The target is protein prenyltransferase alpha subunit repeat-containing protein 1 from the BOP clade of grasses, or possibly one domain of it. Its site combines several short strands with neighbouring helices and loops.

Target sequence: MESEEAAAAAAQAEEDLLRDFERILHDDPLIDEVGFLHPTQFHSLLVDSTNKSTSQYFWCVDHKLAISSSILPDLYRAARRAHSNATLNPSSSPSASDAALIMTHSKALLILCPDLLTAWNSRKMVLSTNYNLSHLKDELRLCALILSYSPKNESTWSHRRWVIKNLAQHLQDMPELIDKESLLVKDMAEKSKMNYRAWRHRCWLIPYMKTKQMS

Starting binder, a 92-residue miniprotein: MRPRVYASRRLARLIIDYALRRSPPENDERIARASIENARAAADRDQQLDAIEELAEAFSGSIRRRALRLLERLRREGRDPTDDDFEDFYRG

Predicted starting complex, target first:
């Protein structure tokens, strides 16, 4: 009885952390950097009790998000559980509410663990069922966020290429997209030493650059 | 999953500056030591050196001199930092 009550309380605490994390991500879609801070350094941020964007474990200022590393295992367990529950009855045509849950929980999960292919694949399933150019552009934003702290993560680069391929089939502003993508790759290659994945992505873009210039 | 530590150079500087703006100068040593603990916990040598460099750039005086001395030594010797290197920062 005591161990079952302790397990239930731990699971609830984990789910409360996930709810806070997902609320922050929802409330600020312009977050463009994430950091995972040692708890001692995170504590130095807790000096302003009137800042609504700061809590015991999350700090969000100027579109930058810092998370205390102390909660990462708990947060991951909750995100993994929520994502698994959302995909429990897989379908090629999920309902709108199921699709929203999949996208919400996989976003949190991938920020914590960008190598998890099942989460990337669940996003592809949702996006493939209902093509929405705005949602595909949101995918580029998610990839850029993850690459800001994991610039060599191949799963993220691969998903980004999948997104660009799908955008190229439907987007009128392809030259602008390719220009922005070239700048991102250049920035990643300059800031991350020996980033062969950024270089490979640049090579992958070349056919799109030549087609753009010829048209 | 093991807790990891990471912050980009921009984020690391913003975090230190945020703390310094909201704390009296008497807390500078404590804030600097917190930044050193974050550098110690970073995932690889390049991230550790980046964190120490941002610490040096954010401070002046003794804290800056200690951070620069540590950074110069680690760059010259070309090895991974050890716990003794970070403890040397505390000793002054």
């Amino acid at each position: 009885m005591e161990s079952e009550e302790a397990a239930a309380a731990a699971a609830q605490a984990e789910e409360d952390l996930l709810r806070d994390f997902e609320r922050i991500l929802h409330d600020d879609p312009l977050i463009d950097e994430v950091g995972f801070l040692h708890p001692t350094q995170f504590h130095s941020l807790l000096v302003d009790s009137t800042n609504k964007s700061t809590s015991q474990y999350f700090w969000c200022v100027d579109h930058k998000l810092a998370i205390s590393s102390s909660i990462l295992p708990d947060l991951y367990r909750a995100a993994r559980r929520a994502h698994s529950n959302a995909t429990l009855n897989p379908s090629s045509s999920p309902s709108a509410s199921d699709a929203a849950l999949i996208m919400t929980h996989s976003k949190a999960l991938l920020i914590l663990c960008p190598d998890l292919l099942t989460a990337w694949n669940s996003r592809k399933m949702v996006l493939s069922t209902n093509y929405n150019l705005s949602h595909l552009k949101d995918e580029l934003r998610l990839c850029a966020l993850i690459l800001s702290y994991s610039p060599k993560n191949e799963s993220t680069w691969s998903h980004r290429r999948w997104v660009i391929k799908n955008l190229a089939q439907h987007l009128q502003d392809m030259p602008e997209l390719i220009d922005k993508e070239s700048l991102l790759v250049k920035d990643m290659a300059e800031k991350s030493k020996m980033n062969y994945r950024a270089w490979r992505h640049r090579c992958w873009l070349i056919p799109y650059m030549k087609t753009k210039q010829m048209s | 999953m093991r807790p990891r530590v990471y912050a980009s150079r921009r984020l690391a500087r913003l975090i230190i500056d945020y703390a310094l703006r909201r704390s009296p100068p008497e807390n500078d040593e404590r804030i600097a030591r917190a930044s050193i603990e974050n550098a110690r916990a970073a995932a690889d040598r390049d991230q550790q050196l980046d964190a120490i460099e941002e610490l040096a750039e954010a401070f002046s005086g003794s804290i800056r001199r200690r951070a620069l001395r540590l950074l110069e030594r680690l760059r010259r010797e070309g090895r991974d930092p050890t716990d003794d290197d970070f403890e040397d920062f505390y000793r002054g």

Every structure here is predicted, and every binding outcome is computed from those structures rather than measured. Each trial mutates the parent, the best binder so far, which changes only when a variant improves on it.

## Trial 1

Problem: Binder I15 rests against target L37, Q41, L45 and W59, while binder N38 hydrogen-bonds to target H38 and Q41, which binder E37 and I16 respectively graze. Are I15Y, I16V, E37D and N38D expected to increase affinity?

Solution: No; a large decrease is expected, and no reliable pose emerges. Tyrosine may crowd the largely hydrophobic patch, though the mutations cannot be separated.

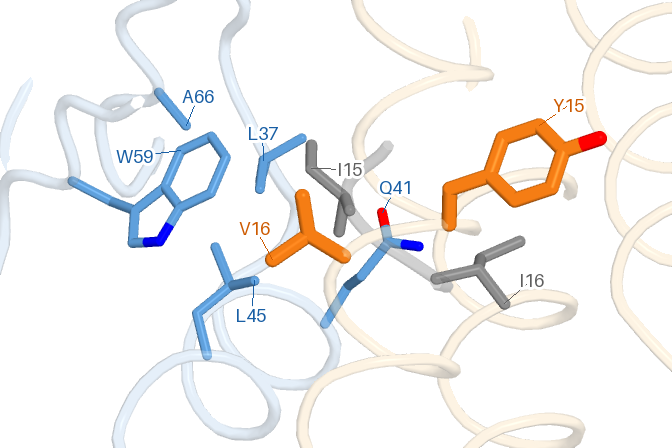
I15Y and I16V laid onto the parent's pose near target L37, L45 and W59, with old side chains gray, new ones orange and target residues blue. Each close-up shows one of several predicted models, with close polar atoms joined by dashes; the text goes by what most predictions agree on, which may be fewer bonds.

## Trial 2

Problem: Binder Y18 meets target L45, W59 and N51, and binder A19, S35 and E37 reach target S44, Q41 and, faintly, H38. Would Y18Q, A19L, S35Y and E37Y be predicted to mature affinity?

Solution: No, predicted affinity erodes severely. The binder cannot be placed with confidence, perhaps because it loses an aromatic contact while two small interface residues grow bulky.

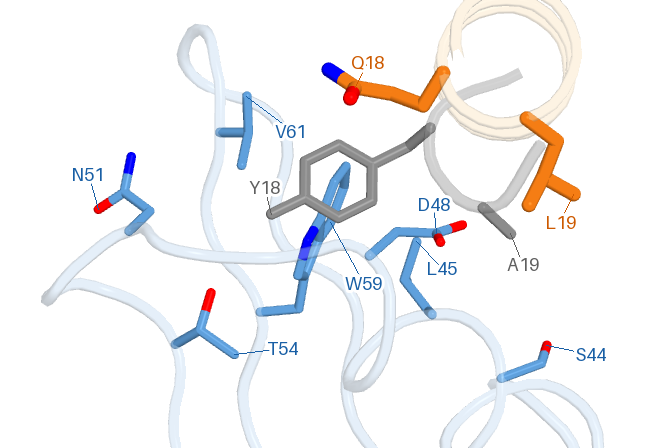
Y18Q and A19L near target S44, L45, N51 and W59.

## Trial 3

Problem: Binder L11 leans on target K64, and binder N38 hydrogen-bonds to target Q41 and the backbone of target H38. Is modelled binding lower or higher after L11F and N38H?

Solution: Higher, and this variant becomes the parent. F11 spreads over target strand residues E33, V34, G35, K64, L65 and A66. Binder H38 keeps the asparagine's hydrogen bonds and adds contact with target L37. The broader packing probably outweighs the hydrogen bonds that binder Y6 and Y18 lose.

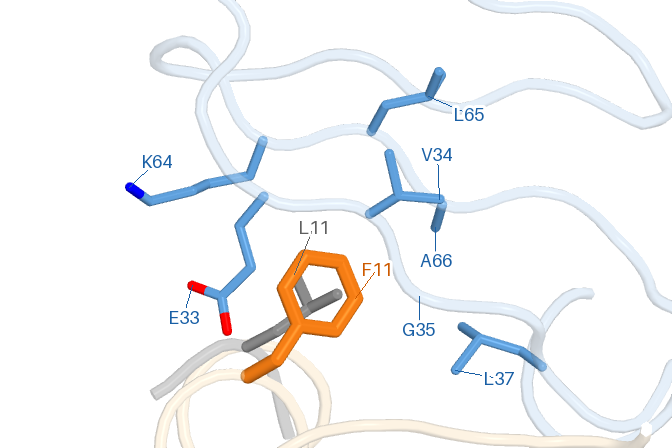
L11F among target E33, V34, G35, K64, L65 and A66.

## Trial 4

Problem: Binder R10 forms a salt bridge with target E33, binder F11 and I15 cover the strands and hydrophobic patch, and binder A19 meets target S44. Does the R10M, F11Y, I15N and A19V variant retain less predicted affinity than the parent?

Solution: Yes, far less, with no dependable pose. Removing the salt bridge and putting polar groups into packed positions are plausible causes.

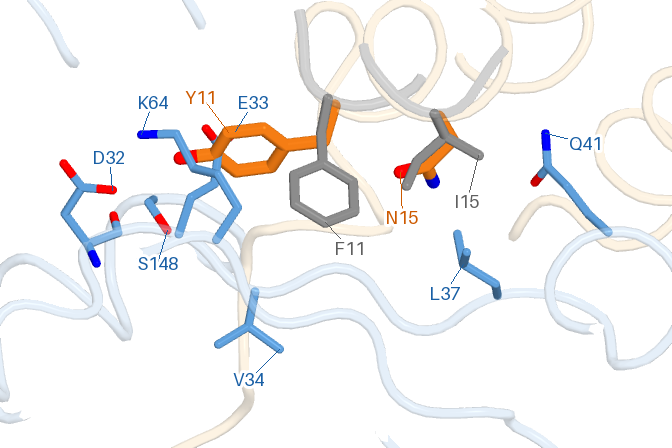
F11Y and I15N laid onto the parent's pose near target E33, L37, Q41 and K64.

## Trial 5

Problem: Binder A12 has no steady contact, while binder H38 engages target L37, H38 and Q41. Are A12L and H38N expected to increase affinity?

Solution: No; essentially no change is expected, and the parent stays. L12 brushes target L37, and N38 keeps the hydrogen bond to the target backbone. This suggests that L11F drives the gain in trial 3, unless A12L masks a loss here.

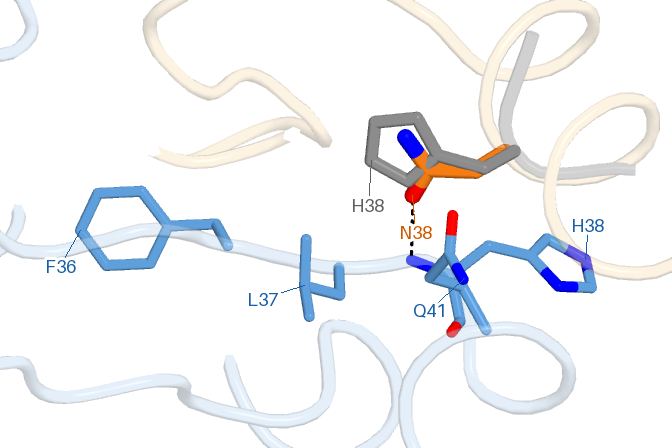
Binder H38N beside target L37, H38 and Q41.

## Trial 6

Problem: Binder loop residues R2 and S23 graze target Y76 and V47, respectively. Would R2Y and S23I be predicted to mature affinity?

Solution: No, predicted affinity erodes. Y2 lies against target L72, P73 and Y76, and I23 against target V47. These fuller contacts do not explain the decline.

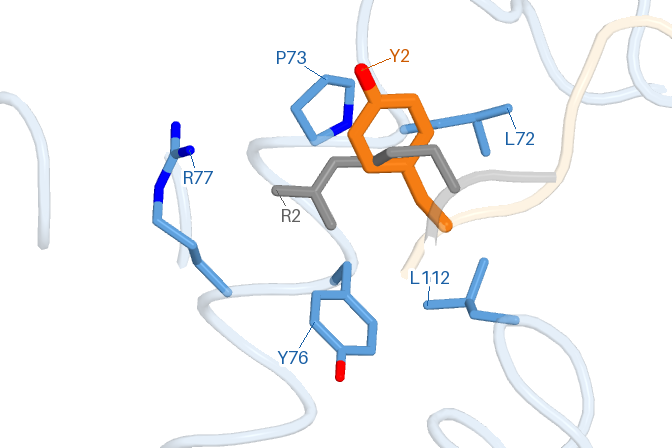
R2Y near target L72, P73 and Y76.

## Trial 7

Problem: Binder V5 touches target H38, while binder Y6 rests on target Y149 and pairs backbones with target F36. Is modelled binding lower or higher after V5N and Y6L?

Solution: Much lower. Those contacts persist and N5 adds a hydrogen bond to target S69, but the binder's second helix loses some packing. The loop may need a nonpolar residue at 5, an aromatic ring at 6, or both.

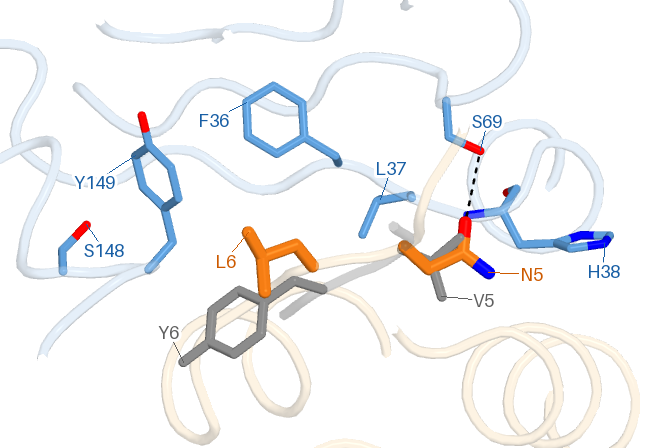
V5N and Y6L near target F36, H38, S69 and Y149.

## Trial 8

Problem: Binder P3, V5 and R22 contact target L112, H38 and V47, respectively, and binder A34 faces target T40 and Q41. Does the P3K, V5I, R22Y and A34F variant retain less predicted affinity than the parent?

Solution: Yes, much less. K3 loses steady contact, while the other positions keep their partners and Y22 adds target D48. Losing proline's packing and rigidity may matter, as may bulk at binder position 34.

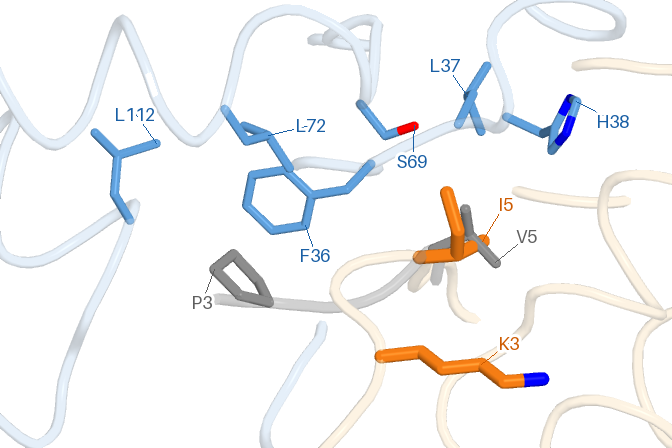
P3K and V5I near target F36, H38 and L112.

## Trial 9

Problem: Binder S8 hydrogen-bonds to target E33, and binder H38 to target H38 and Q41. Are S8Y and H38Q expected to increase affinity?

Solution: No; a steep drop is expected. The pose shifts, Y8 finds no stable partner, and Q38 loses the hydrogen bond to target Q41. The lost bonds may help align the binder.

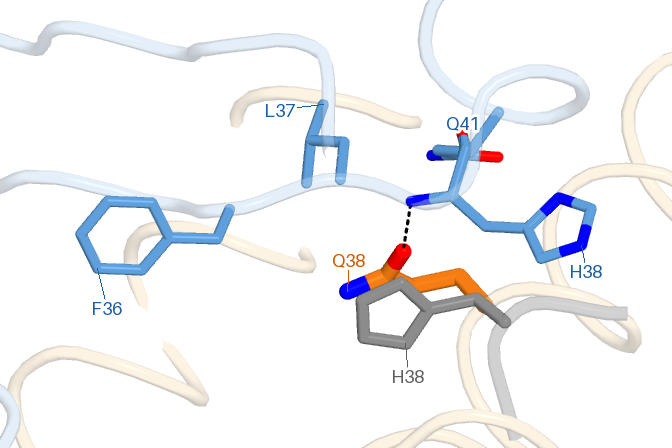
Binder H38Q beside target L37, H38 and Q41.

## Trial 10

Problem: Binder M1 sits against target Y76, and binder Y6 engages target F36 and Y149. Is modelled binding lower or higher after M1L and Y6V?

Solution: Lower. L1 only skims target P73. V6 keeps tyrosine's partners, but binder S8 loses its hydrogen bond to target E33. As in trial 7, backbone pairing alone seems insufficient, though neither trial isolates position 6.

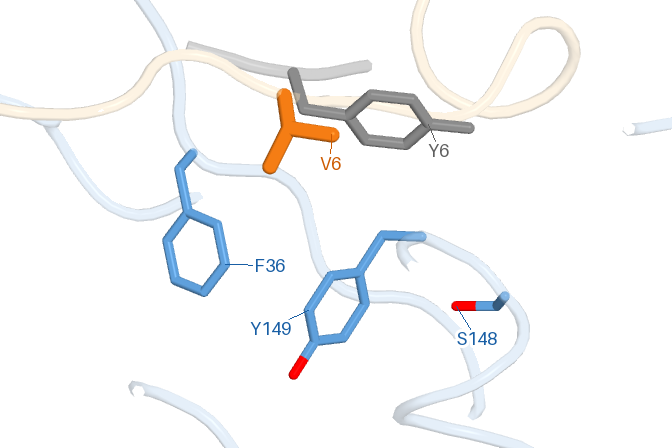
Y6V beside target F36, S148 and Y149.

## Trial 11

Problem: Binder R2 and I16 only brush target Y76 and Q41, respectively. Does the R2E and I16Q variant retain less predicted affinity than the parent?

Solution: Yes, far less. E2 has no lasting contact, Q16 still brushes target Q41, and binder H38 stops packing against target H38. These modest changes do not readily explain so large a fall.

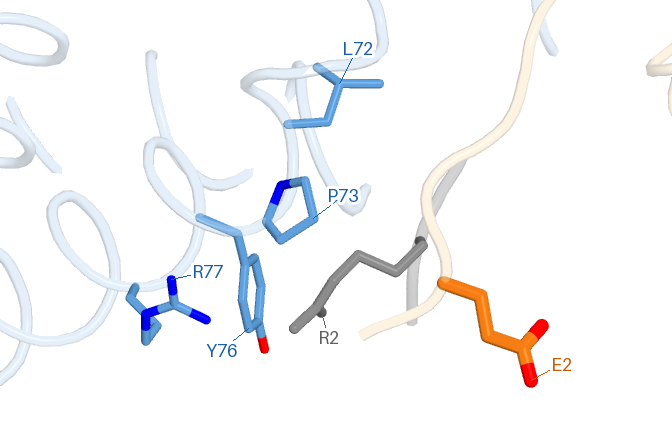
R2E near target P73, Y76 and R77.

## Trial 12

Problem: Binder R2 grazes target Y76, binder A12 lacks a steady partner, binder R22 meets target V47, and binder A34 meets target T40 and Q41. Would R2P, A12L, R22N and A34G be predicted to mature affinity?

Solution: Yes, predicted affinity matures, and all four mutations enter the new parent. P2 settles on target Y76, while L12, N22 and G34 make only light contacts. Binder R33 and E37 now pack against target T40. Proline may stiffen the loop and glycine may let the second helix approach, but no single mutation can be credited.

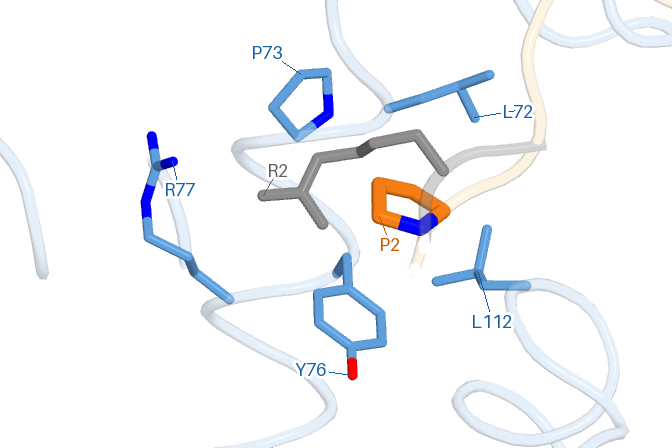
R2P near target L72, P73 and Y76.

## Trial 13

Problem: Binder Y6 pairs backbones with target F36, binder A7 skims target G35 and L37, and binder A19 and S35 engage target S44 and Q41. Is modelled binding lower or higher after Y6P, A7N, A19P and S35Y?

Solution: Much lower. P6 loses the pairing, although N7 hydrogen-bonds to the backbone of target F36. P19 meets target L45 and D48, and Y35 bonds to target Q41 through its own backbone. Proline lacks an amide hydrogen, so it probably disrupts both the pairing and the binder's first helix.

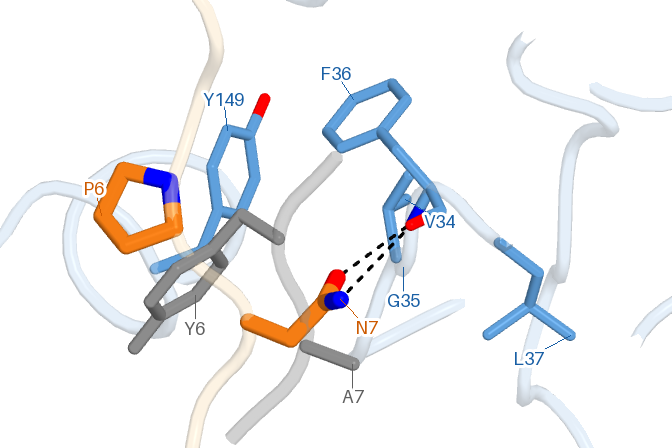
Y6P and A7N near target G35, F36 and Y149.

## Trial 14

Problem: Binder G34 lightly touches target T40 and Q41, and binder E37 lies against target H38 and T40. Does the G34I and E37Q variant retain less predicted affinity than the parent?

Solution: Yes, far less. I34 presses on target Q41 and Q37 hydrogen-bonds to target T40, but binder A19, R33 and S35 lose contacts. The branched isoleucine may wedge the surfaces apart.

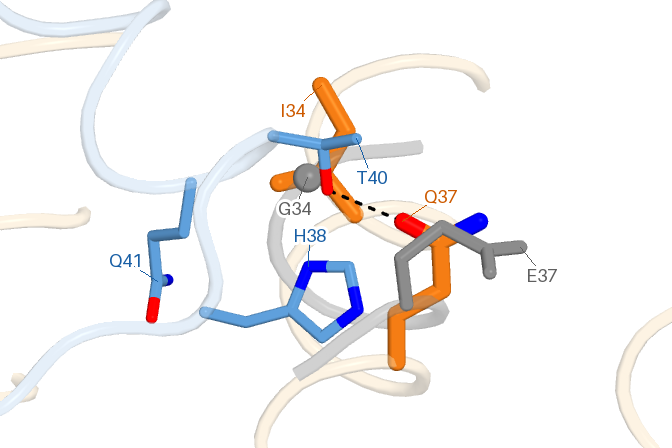
G34I and E37Q beside target H38, T40 and Q41.

## Trial 15

Problem: Binder M1 grazes target Y76, L112 and C113, while binder G34, E37 and H38 face target L37, H38, T40 and Q41. Are M1S, G34S, E37S and H38S expected to increase affinity?

Solution: No; a decrease is expected. S1 remains peripheral, S34 packs against target T40 and Q41, and S38 keeps histidine's hydrogen bonds. However, S38 misses target L37, and binder R33 and S37 leave target T40, so lost packing is a likely cause.

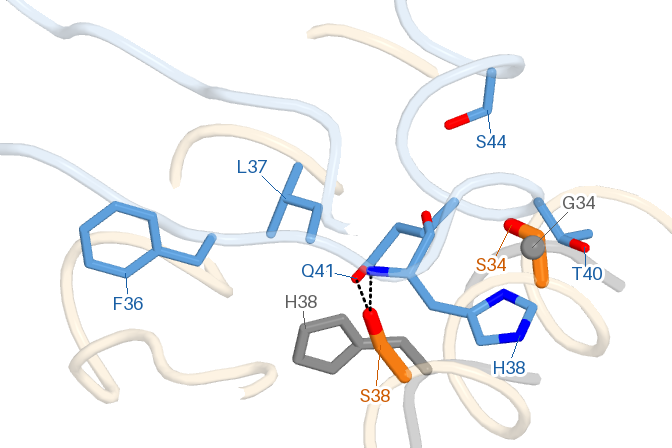
G34S and H38S near target L37, H38, T40 and Q41.

## The resulting design

The best design comes from trial 12. It carries R2P, L11F, A12L, R22N, A34G and N38H, and is predicted to bind far better than the start.

Final sequence: MPPRVYASRRFLRLIIDYALRNSPPENDERIARGSIEHARAAADRDQQLDAIEELAEAFSGSIRRRALRLLERLRREGRDPTDDDFEDFYRG

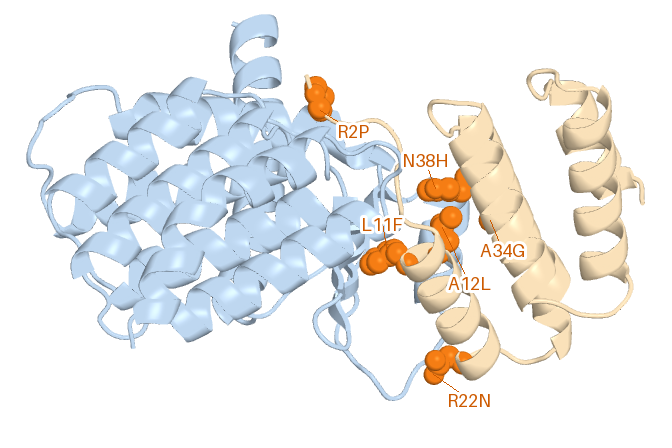
The whole final complex, with the target pale blue, the binder pale orange and side chains that differ from the start as orange spheres.

## What this target wants

In the binder's opening loop, the predictions favor prolines at 2 and 3 against target Y76 and L112, and valine at 5 against target H38. They also favor tyrosine at 6, pairing backbones with target F36, and serine at 8, hydrogen-bonding to target E33.

On the first helix, they favor phenylalanine at 11 over the target's strands, hydrophobic L14, I15 and Y18 around target W59, and a small residue at 19 facing target S44. On the second, they favor glycine at 34, with R33 and E37 packed against target T40, serine at 35 bonding to target Q41, and histidine or asparagine at 38 bonding to the target backbone.

Because every trial combines mutations, these preferences are inferences. The predictions argue against polar replacements at binder position 15, bulk at 8, 19, 34 or 35, and proline at 6 or 19.